Antibody replacements at the surface of an anti-sigma factor antagonist

The target is an anti-sigma factor antagonist, possibly a single domain of it, from unclassified Candidatus Rokubacteria.

Target sequence: MEIAVRRESSLIIVDMAGEIDVNAVARIRDTLGDLTKAASPQIVVNLTGATYIDSSGLGILMAARREALKGGGRLALCGMTKDVRMVLELTRLNKFFEIYDDEATARARFT

Starting antibody Fv: VH: EVQLVESGGGLVQPGGSLRLSCAASGFTSIYRYVSWVRQAPGKGLEWVATINLRSGDTYYLDSVKGRFTISRDSSKNTLYLQMNSLRAEDTAVYYCAPGLGFLLDYWGQGTLVTVSS VL: DIQMTQSPSSLSASVGDRVTITCKASQNIYLNLAWYQQKPGKAPKTLIYLAEMLHTGVPSRFSGSGSGTDFTLTISSLQPEDFATYFCLQHYSLPLTFGQGTKVEIK

Predicted complex (target, then binder):
Amino acid sequence: MEIAVRRESSLIIVDMAGEIDVNAVARIRDTLGDLTKAASPQIVVNLTGATYIDSSGLGILMAARREALKGGGRLALCGMTKDVRMVLELTRLNKFFEIYDDEATARARFT
Amino acid sequence: EVQLVESGGGLVQPGGSLRLSCAASGFTSIYRYVSWVRQAPGKGLEWVATINLRSGDTYYLDSVKGRFTISRDSSKNTLYLQMNSLRAEDTAVYYCAPGLGFLLDYWGQGTLVTVSS
Amino acid sequence: DIQMTQSPSSLSASVGDRVTITCKASQNIYLNLAWYQQKPGKAPKTLIYLAEMLHTGVPSRFSGSGSGTDFTLTISSLQPEDFATYFCLQHYSLPLTFGQGTKVEIK
């Protein structure tokens, strides 16, 4: 699992590639933990390269969203693949997260 | 649409063996983990073993390591728990529970194992 | 290993009461907490996963809250079918560990 952070003014894009499971938890936790500490963090998690997600990954993303909101910010997802979308739909987390089809659409909606 | 049927429980003497089966249907490939969980009569729930269906990796409660083996028959979509050197404290209802990661999402009805002289 | 401490061990309540059950983890499990209902002679039934998400078909009188180490299951208005034993499970890491259970009984 690869994770990369791109910063554009006040917008932060976090690229996640590979499987978002128990083996990815420590890297995601450390990366998002730092980013959600900012005042009013504006975060887009780009899942275009993500091939899989399970409850371990979902739990960390939900926690990061909660921290972003607590700081007056926001966390959205974009670019979900078929299997990732299936997991979110089965868990009904597709209605929990702010979700966009791709990064361009997500960028247009963030200030 | 998700269905789980555990079987293979019964009465066995201490030191004996049993093989439990878990037949699963209606699951998509996103369910990569399956766990066995047991419950002694009148007691709480205890995790026993987990298999990762993709990697084949297996994990066990310390007290059953070396005695129990979790495995799968990929051709029949069936999981097994081979239980050897059974002890009285292994008496329990055994549940098979597939999960999205370590979350135990669905539970079968269980199969009773009684270890008694 | 992550220890899960559930309280109370039992409680007596009347139909219509608000019931609160708590579960405490020995370390941060983020939102990886599930709640189960079990009636005598039956398999556990999933109520809540990821701390706050209701499983399919679970009535809205059930809710879950919390994160990190402190979690709560709430039944807003207890119904006759809710008399059962309730368990929490941390699904953060192996070994999976359960709370010891809370038996909800008719007062």
């Amino acid at each position: 699992m690869e994770i990369a952070v791109r910063r554009e003014s006040s917008l932060i894009i976090v690229d996640m590639a590979g499987e978002i499971d128990v083996n990815a938890v420590a890297r995601i936790r450390d990366t998002l933990g730092d980013l959600t500490k900012a005042a009013s963090p504006q975060i887009v998690v780009n899942l275009t390269g993500a091939t899989y997600i399970d409850s371990s990954g979902l739990g960390i993303l939900m926690a990061a969203r909660r921290e972003a909101l607590k700081g007056g910010g926001r966390l959205a997802l974009c670019g979900m693949t078929k299997d990732v979308r299936m997991v979110l739909e089965l868990t009904r987390l597709n209605k929990f997260f702010e979700i966009y089809d791709d990064e361009a659409t997500a960028r247009a909606r963030f200030t | 649409e998700v269905q789980l049927v555990e079987s293979g429980g019964g009465l066995v003497q201490p030191g004996g063996s049993l093989r439990l089966s878990c037949a699963a249907s209606g699951f998509t490939s996103i369910y990569r983990y399956v766990s066995w969980v047991r419950q002694a009569p009148g007691k709480g729930l205890e995790w026993v073993a987990t298999i990762n269906l993709r990697s084949g990796d297996t994990y066990y409660l310390d007290s059953v390591k070396g005695r129990f083996t979790i495995s799968r028959d990929s051709s029949k979509n069936t999981l097994y728990l081979q239980m050897n050197s059974l002890r009285a404290e292994d008496t329990a209802v055994y549940y098979c529970a597939p999960g999205l990661g370590f979350l135990l999402d669905y539970w079968g009805q269980g199969t009773l194992v009684t270890v008694s002289s | 290993d992550i220890q899960m401490t559930q309280s109370p061990s039992s409680l007596s309540a009347s139909v219509g009461d608000r019931v609160t059950i708590t579960c405490k983890a020995s370390q941060n499990i983020y939102l990886n907490l599930a709640w189960y209902q079990q009636k005598p002679g039956k398999a556990p039934k999933t109520l809540i996963y990821l701390a706050e998400m209701l499983h399919t078909g679970v009535p809205s009188r059930f809710s879950g809250s919390g994160s990190g180490t402190d979690f709560t299951l709430t039944i807003s208005s207890l119904q006759p079918e809710d008399f059962a034993t309730y368990f929490c499970l941390q699904h953060y890491s192996l070994p999976l560990t359960f709370g010891q259970g809370t038996k909800v009984e008719i007062k």

The target's site combines helical surfaces, including S55 to R66 and D83 to F96, with loop residues such as E19, D21, Y52 and D54. Numbering is sequential along each chain, not by antibody convention. All structures and binding effects here are computed, and none is measured. Each variant is compared with the reference, the best design so far.

1. Q: What does heavy-chain L103P do in CDR-H3? A: It is predicted to destabilize the complex. Leucine rests against target S55, which proline only grazes. Nearby heavy-chain L100 also loses a hydrogen bond to that serine, suggesting that the rigid ring disturbs the loop.

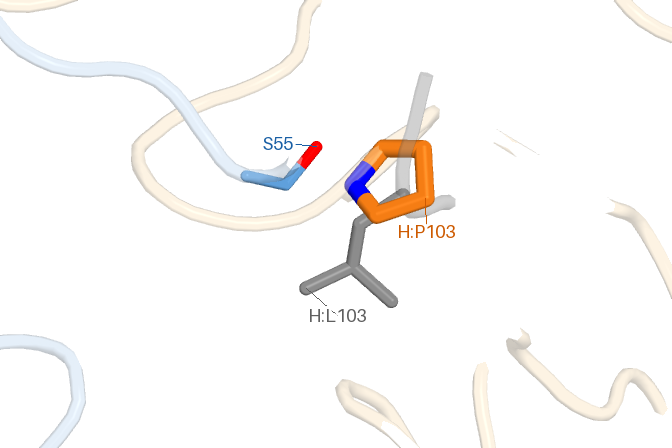
Heavy-chain L103P beside target S55, with the old side chain gray, the new one orange and target residues blue. Each close-up shows one of several predicted models, with close polar atoms joined by dashes; a bond that most other predictions lack is treated as absent in the text.

2. Q: How does heavy-chain G101R fare in CDR-H3? A: The modelled interaction gets much weaker. Glycine skims target D54 and S55, whereas arginine forms a salt bridge with D54 and a hydrogen bond to S56. It also takes over target V22 from heavy-chain F102, so crowding may outweigh the new bonds.

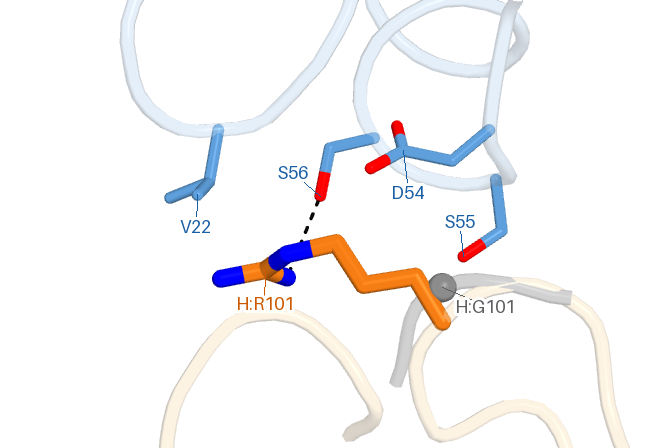
Heavy-chain G101R with target V22, D54, S55 and S56.

3. Q: What follows from heavy-chain R32G in CDR-H1? A: This variant is predicted to bind more weakly. Arginine pairs with target E19 and lies against Y52. Glycine gives up the charge and most of that packing, and new contacts from neighbors apparently fall short.

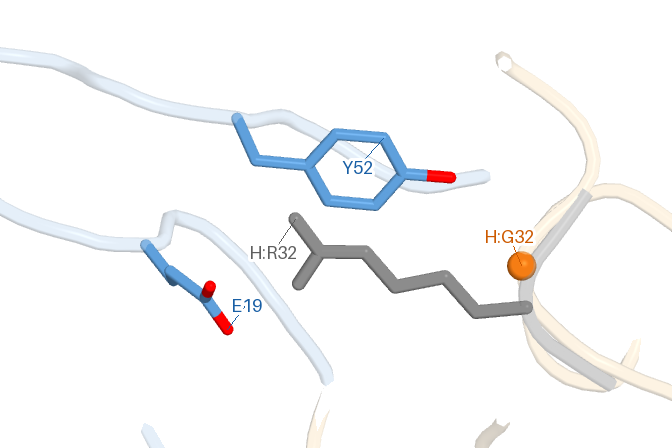
Heavy-chain R32G with target E19 and Y52.

4. Q: What about light-chain L50P in CDR-L2? A: It is computed to be unfavorable. Packing shifts from target L58 and M62 to M62 and L93. Light-chain Y49 loses its hydrogen bond to the target T91 backbone, so leucine may better support the local fit.

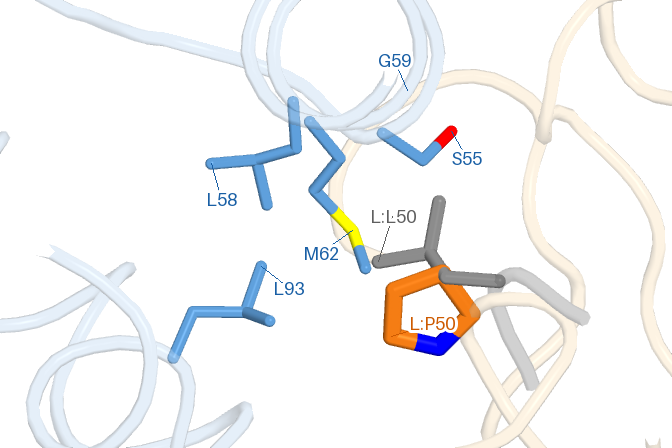
Light-chain L50P with target S55, L58, G59, M62 and L93.

5. Q: How does heavy-chain G101T compare? A: It is expected to hurt. Threonine presses on target D54, which glycine hardly reaches, while light-chain contacts with target M62 thin out. Taken with variant 2, this suggests the loop needs glycine's small size or flexibility.

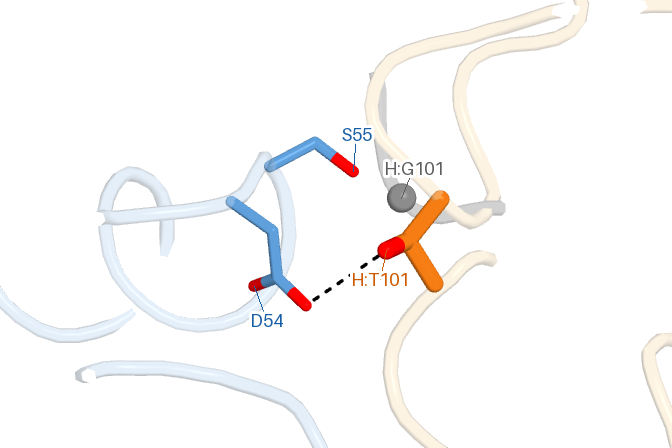
Heavy-chain G101T with target D54 and S55.

6. Q: What if heavy-chain R32G accompanies light-chain L31G in CDR-L1? A: Predicted binding is about unchanged. The salt bridge to target E19 goes, as does leucine's packing on target M62, A63 and R66. These losses do not explain why the pair fares better than R32G alone.

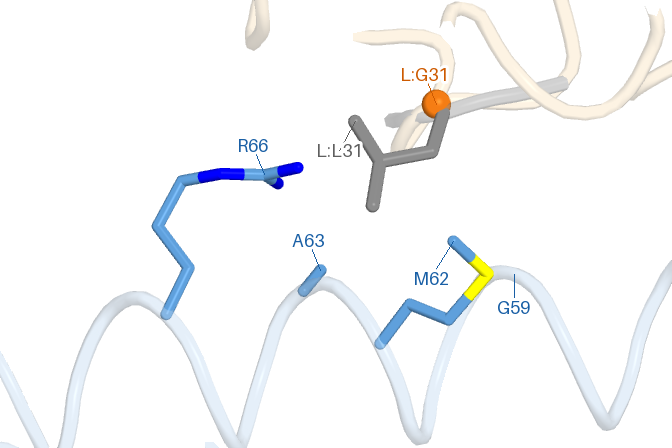
Light-chain L31G with target G59, M62, A63 and R66.

7. Q: What comes of heavy-chain I30V in CDR-H1 with light-chain N32I in CDR-L1? A: The modelled interaction gets stronger, making this the reference. Valine keeps the backbone hydrogen bond to target Y52 and trades packing on L90 for Y52 and D83. Isoleucine covers target S56, G59 and I60, where asparagine made only glancing contact. A nonpolar side chain plausibly suits that exposed helix face, but neither replacement is tested alone.

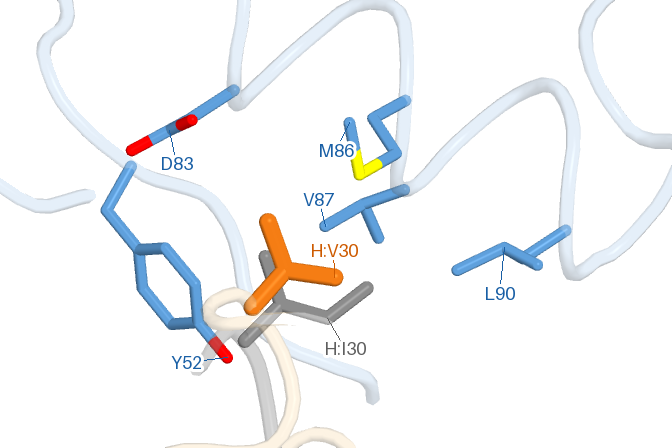
Heavy-chain I30V with target Y52, D83, M86, V87 and L90.

8. Q: How do heavy-chain L100W and F102R fare in CDR-H3? A: Together they are predicted to destabilize the complex. Tryptophan extends leucine's reach beyond target V87 to L58 and T91, and arginine replaces phenylalanine against target V22. Heavy-chain R32 loses its salt bridge to target D83. Added bulk or a charge beside valine could be responsible.

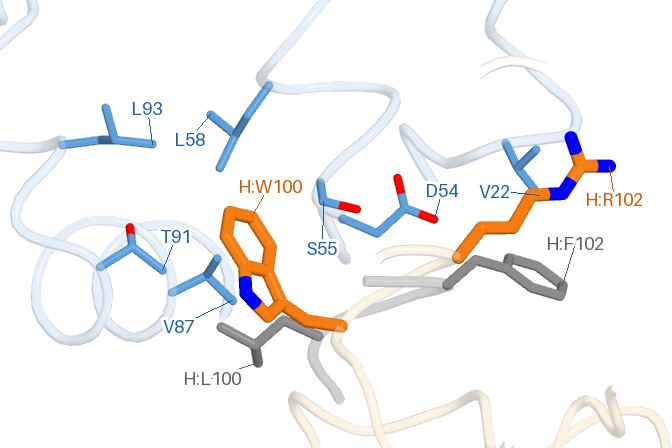
Heavy-chain L100W and F102R with target V22, D54, S55, L58, V87, T91 and L93.

9. Q: What does light-chain M53F do in CDR-L2? A: It is predicted to bind more tightly and becomes the reference. Methionine packs against target L93, while phenylalanine reaches both L93 and F96. The aromatic ring probably covers this hydrophobic patch more fully.

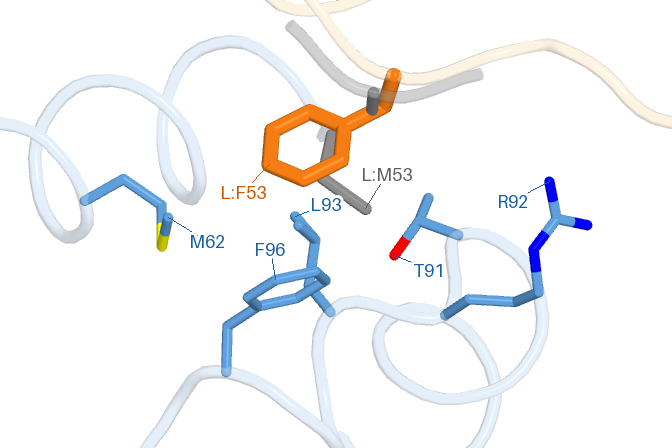
Light-chain M53F with target M62, T91, R92, L93 and F96.

10. Q: And light-chain H55D in CDR-L2? A: It is computed to be roughly neutral, and the reference stays. Histidine has no lasting target contact, and aspartate only brushes target R92 without forming a salt bridge.

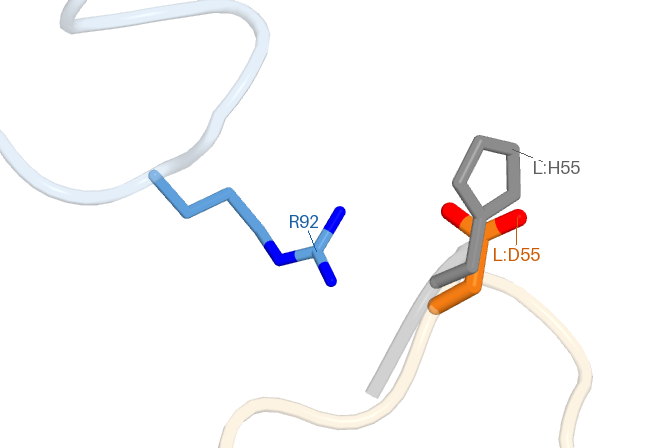
Light-chain H55D beside target R92.

11. Q: What happens with heavy-chain R54Y in CDR-H2, heavy-chain L103P and light-chain H55D together? A: The combination is predicted to stabilize the complex and becomes the reference. Proline leaves leucine's partner, target S55, for L90 and T91, while heavy-chain S29 gains a hydrogen bond to target D83. Tyrosine drops arginine's faint contact with target E19, and neither it nor aspartate holds the target steadily. The contrast with variant 1 suggests that proline's effect depends on its surroundings, though no single replacement can be credited.

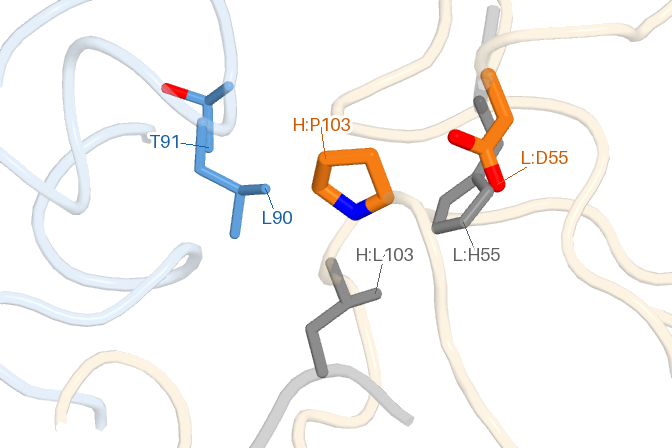
Heavy-chain L103P and light-chain H55D with target L90 and T91, the old binder laid onto the new pose.

12. Q: How do light-chain Y30W in CDR-L1 and H91T and L94Y in CDR-L3 perform? A: They are computed to be unfavorable. Tryptophan retains target R29, I60 and A63, and the new tyrosine retains V22. Threonine keeps histidine's hydrogen bond to target S55 but loses those to S56, a possible but unisolated cause.

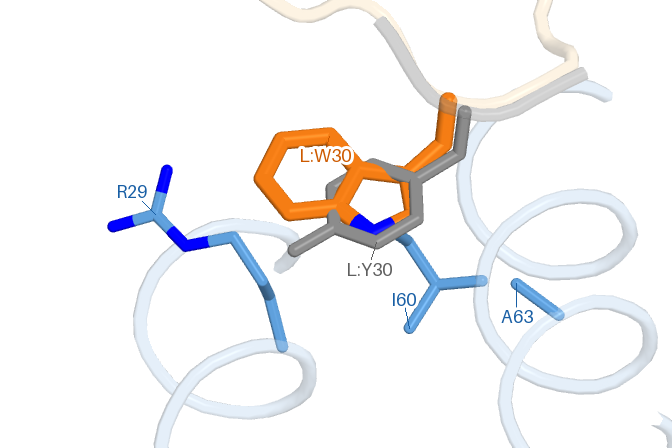
Light-chain Y30W with target R29, I60 and A63.

13. Q: What about heavy-chain Y33K in CDR-H1 with L104I in CDR-H3? A: The modelled interaction holds about level, leaving the reference in place. Lysine exchanges tyrosine's hydrogen bond to target D21 and packing on Y52 for salt bridges with D21 and D54, perhaps an even trade. Isoleucine, like leucine, meets target L90.

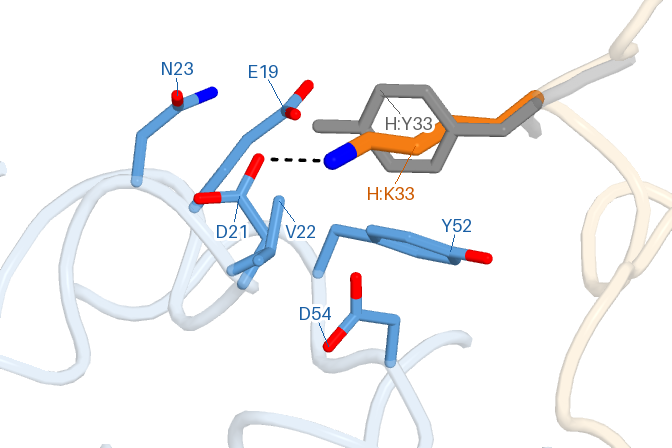
Heavy-chain Y33K with target E19, D21, V22, N23, Y52 and D54.

14. Q: What results from heavy-chain N52G in CDR-H2, light-chain L31Q and light-chain Y92V in CDR-L3? A: The set is expected to hurt. Glycine loses the hydrogen bond to target E19. Glutamine swaps packing on target G59, M62 and A63 for a hydrogen bond to R66. Valine gives up tyrosine's bond to target R29 and scarcely reaches V25. Any of these could contribute.

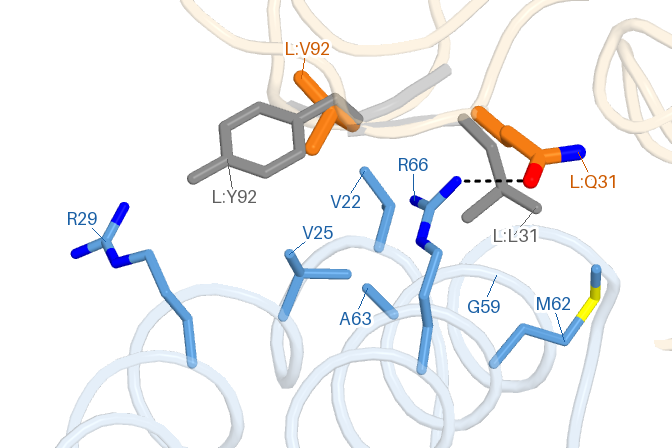
Light-chain L31Q and Y92V with target V22, V25, R29, G59, M62, A63 and R66.

15. Q: How does heavy-chain R32T fare with light-chain L94Y? A: The pair is predicted to bind far more weakly, and its placement is too uncertain to assign contacts. In the reference, arginine bridges target E19 and D83 and bonds to the T51 backbone, while leucine touches V22. Short, uncharged threonine could not span those acids, a plausible cost, though tyrosine may share the blame.

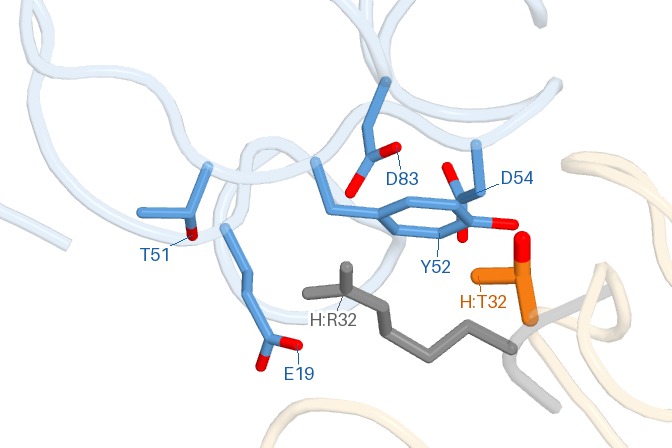
Heavy-chain R32T with target E19, T51, Y52, D54 and D83, the variant laid onto the earlier design's pose.

16. Q: What does light-chain L50E do? A: The modelled interaction gets weaker. Leucine sits on target G59, whereas glutamate lies against M62, and light-chain L31 loses target A63. As in variant 4, leucine seems the better fit, and here a charge may also suit the nonpolar surface poorly.

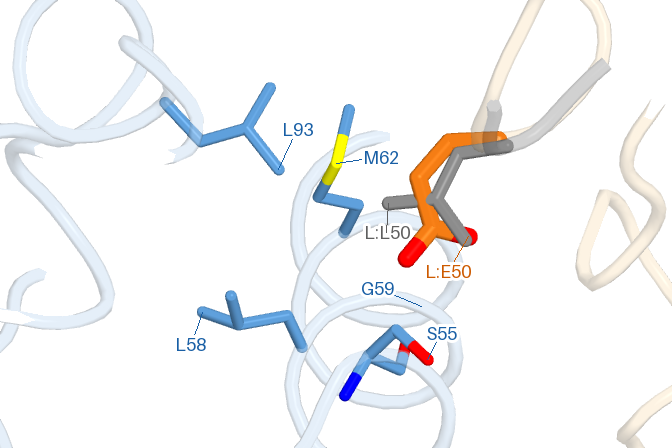
Light-chain L50E with target S55, L58, G59, M62 and L93.

17. Q: What if heavy-chain V30I, heavy-chain P103L and light-chain F53M restore the starting residues? A: This is computed to be unfavorable. Isoleucine adds packing on target D83, but leucine leaves target L90 and T91 for S55, and methionine loses target F96. That last loss fits variant 9, although the three effects cannot be separated.

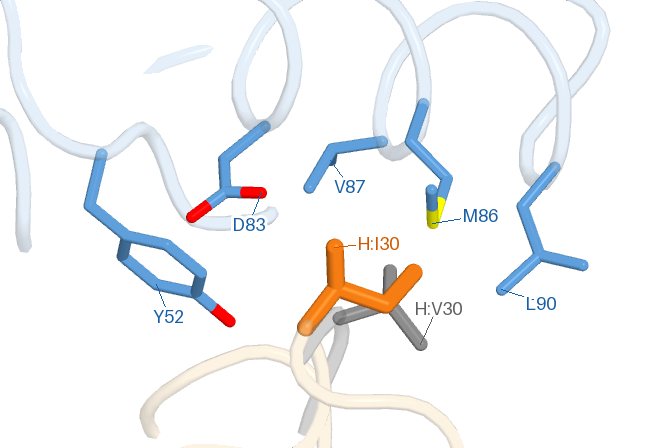
Heavy-chain V30I with target Y52, D83, M86, V87 and L90.

The best design is variant 11, predicted to bind far more tightly than the start, with a confidently modelled interface. It carries heavy-chain I30V, R54Y and L103P and light-chain N32I, M53F and H55D.

Final sequence: VH: EVQLVESGGGLVQPGGSLRLSCAASGFTSVYRYVSWVRQAPGKGLEWVATINLYSGDTYYLDSVKGRFTISRDSSKNTLYLQMNSLRAEDTAVYYCAPGLGFPLDYWGQGTLVTVSS VL: DIQMTQSPSSLSASVGDRVTITCKASQNIYLILAWYQQKPGKAPKTLIYLAEFLDTGVPSRFSGSGSGTDFTLTISSLQPEDFATYFCLQHYSLPLTFGQGTKVEIK

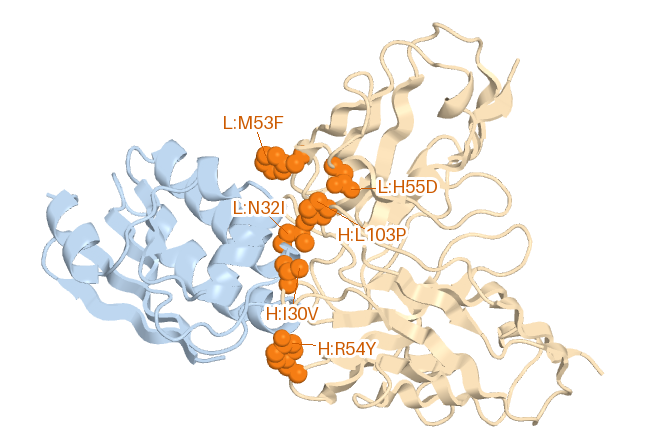
The whole final complex, with the target pale blue, the binder pale orange and side chains that differ from the start as orange spheres.

For this target, the predictions favor nonpolar coverage of its helices. Heavy-chain V30, F102, P103 and L104 gather around target L90, and light-chain L31, I32 and L50 around target G59. The clearest single gain is aromatic light-chain F53 against target L93 and F96.

They also favor keeping polar partners around that packing: heavy-chain R32 for target E19 and D83, heavy-chain N52 for target E19, and light-chain H91 and Y92 for the target's serines and R29, though the last three are tested only in combinations. Changes to avoid are side chains at heavy-chain G101, proline or glutamate at light-chain L50, and heavy-chain L103P on its own in the starting design. Extra contacts, even salt bridges, do not by themselves bring tighter predicted binding.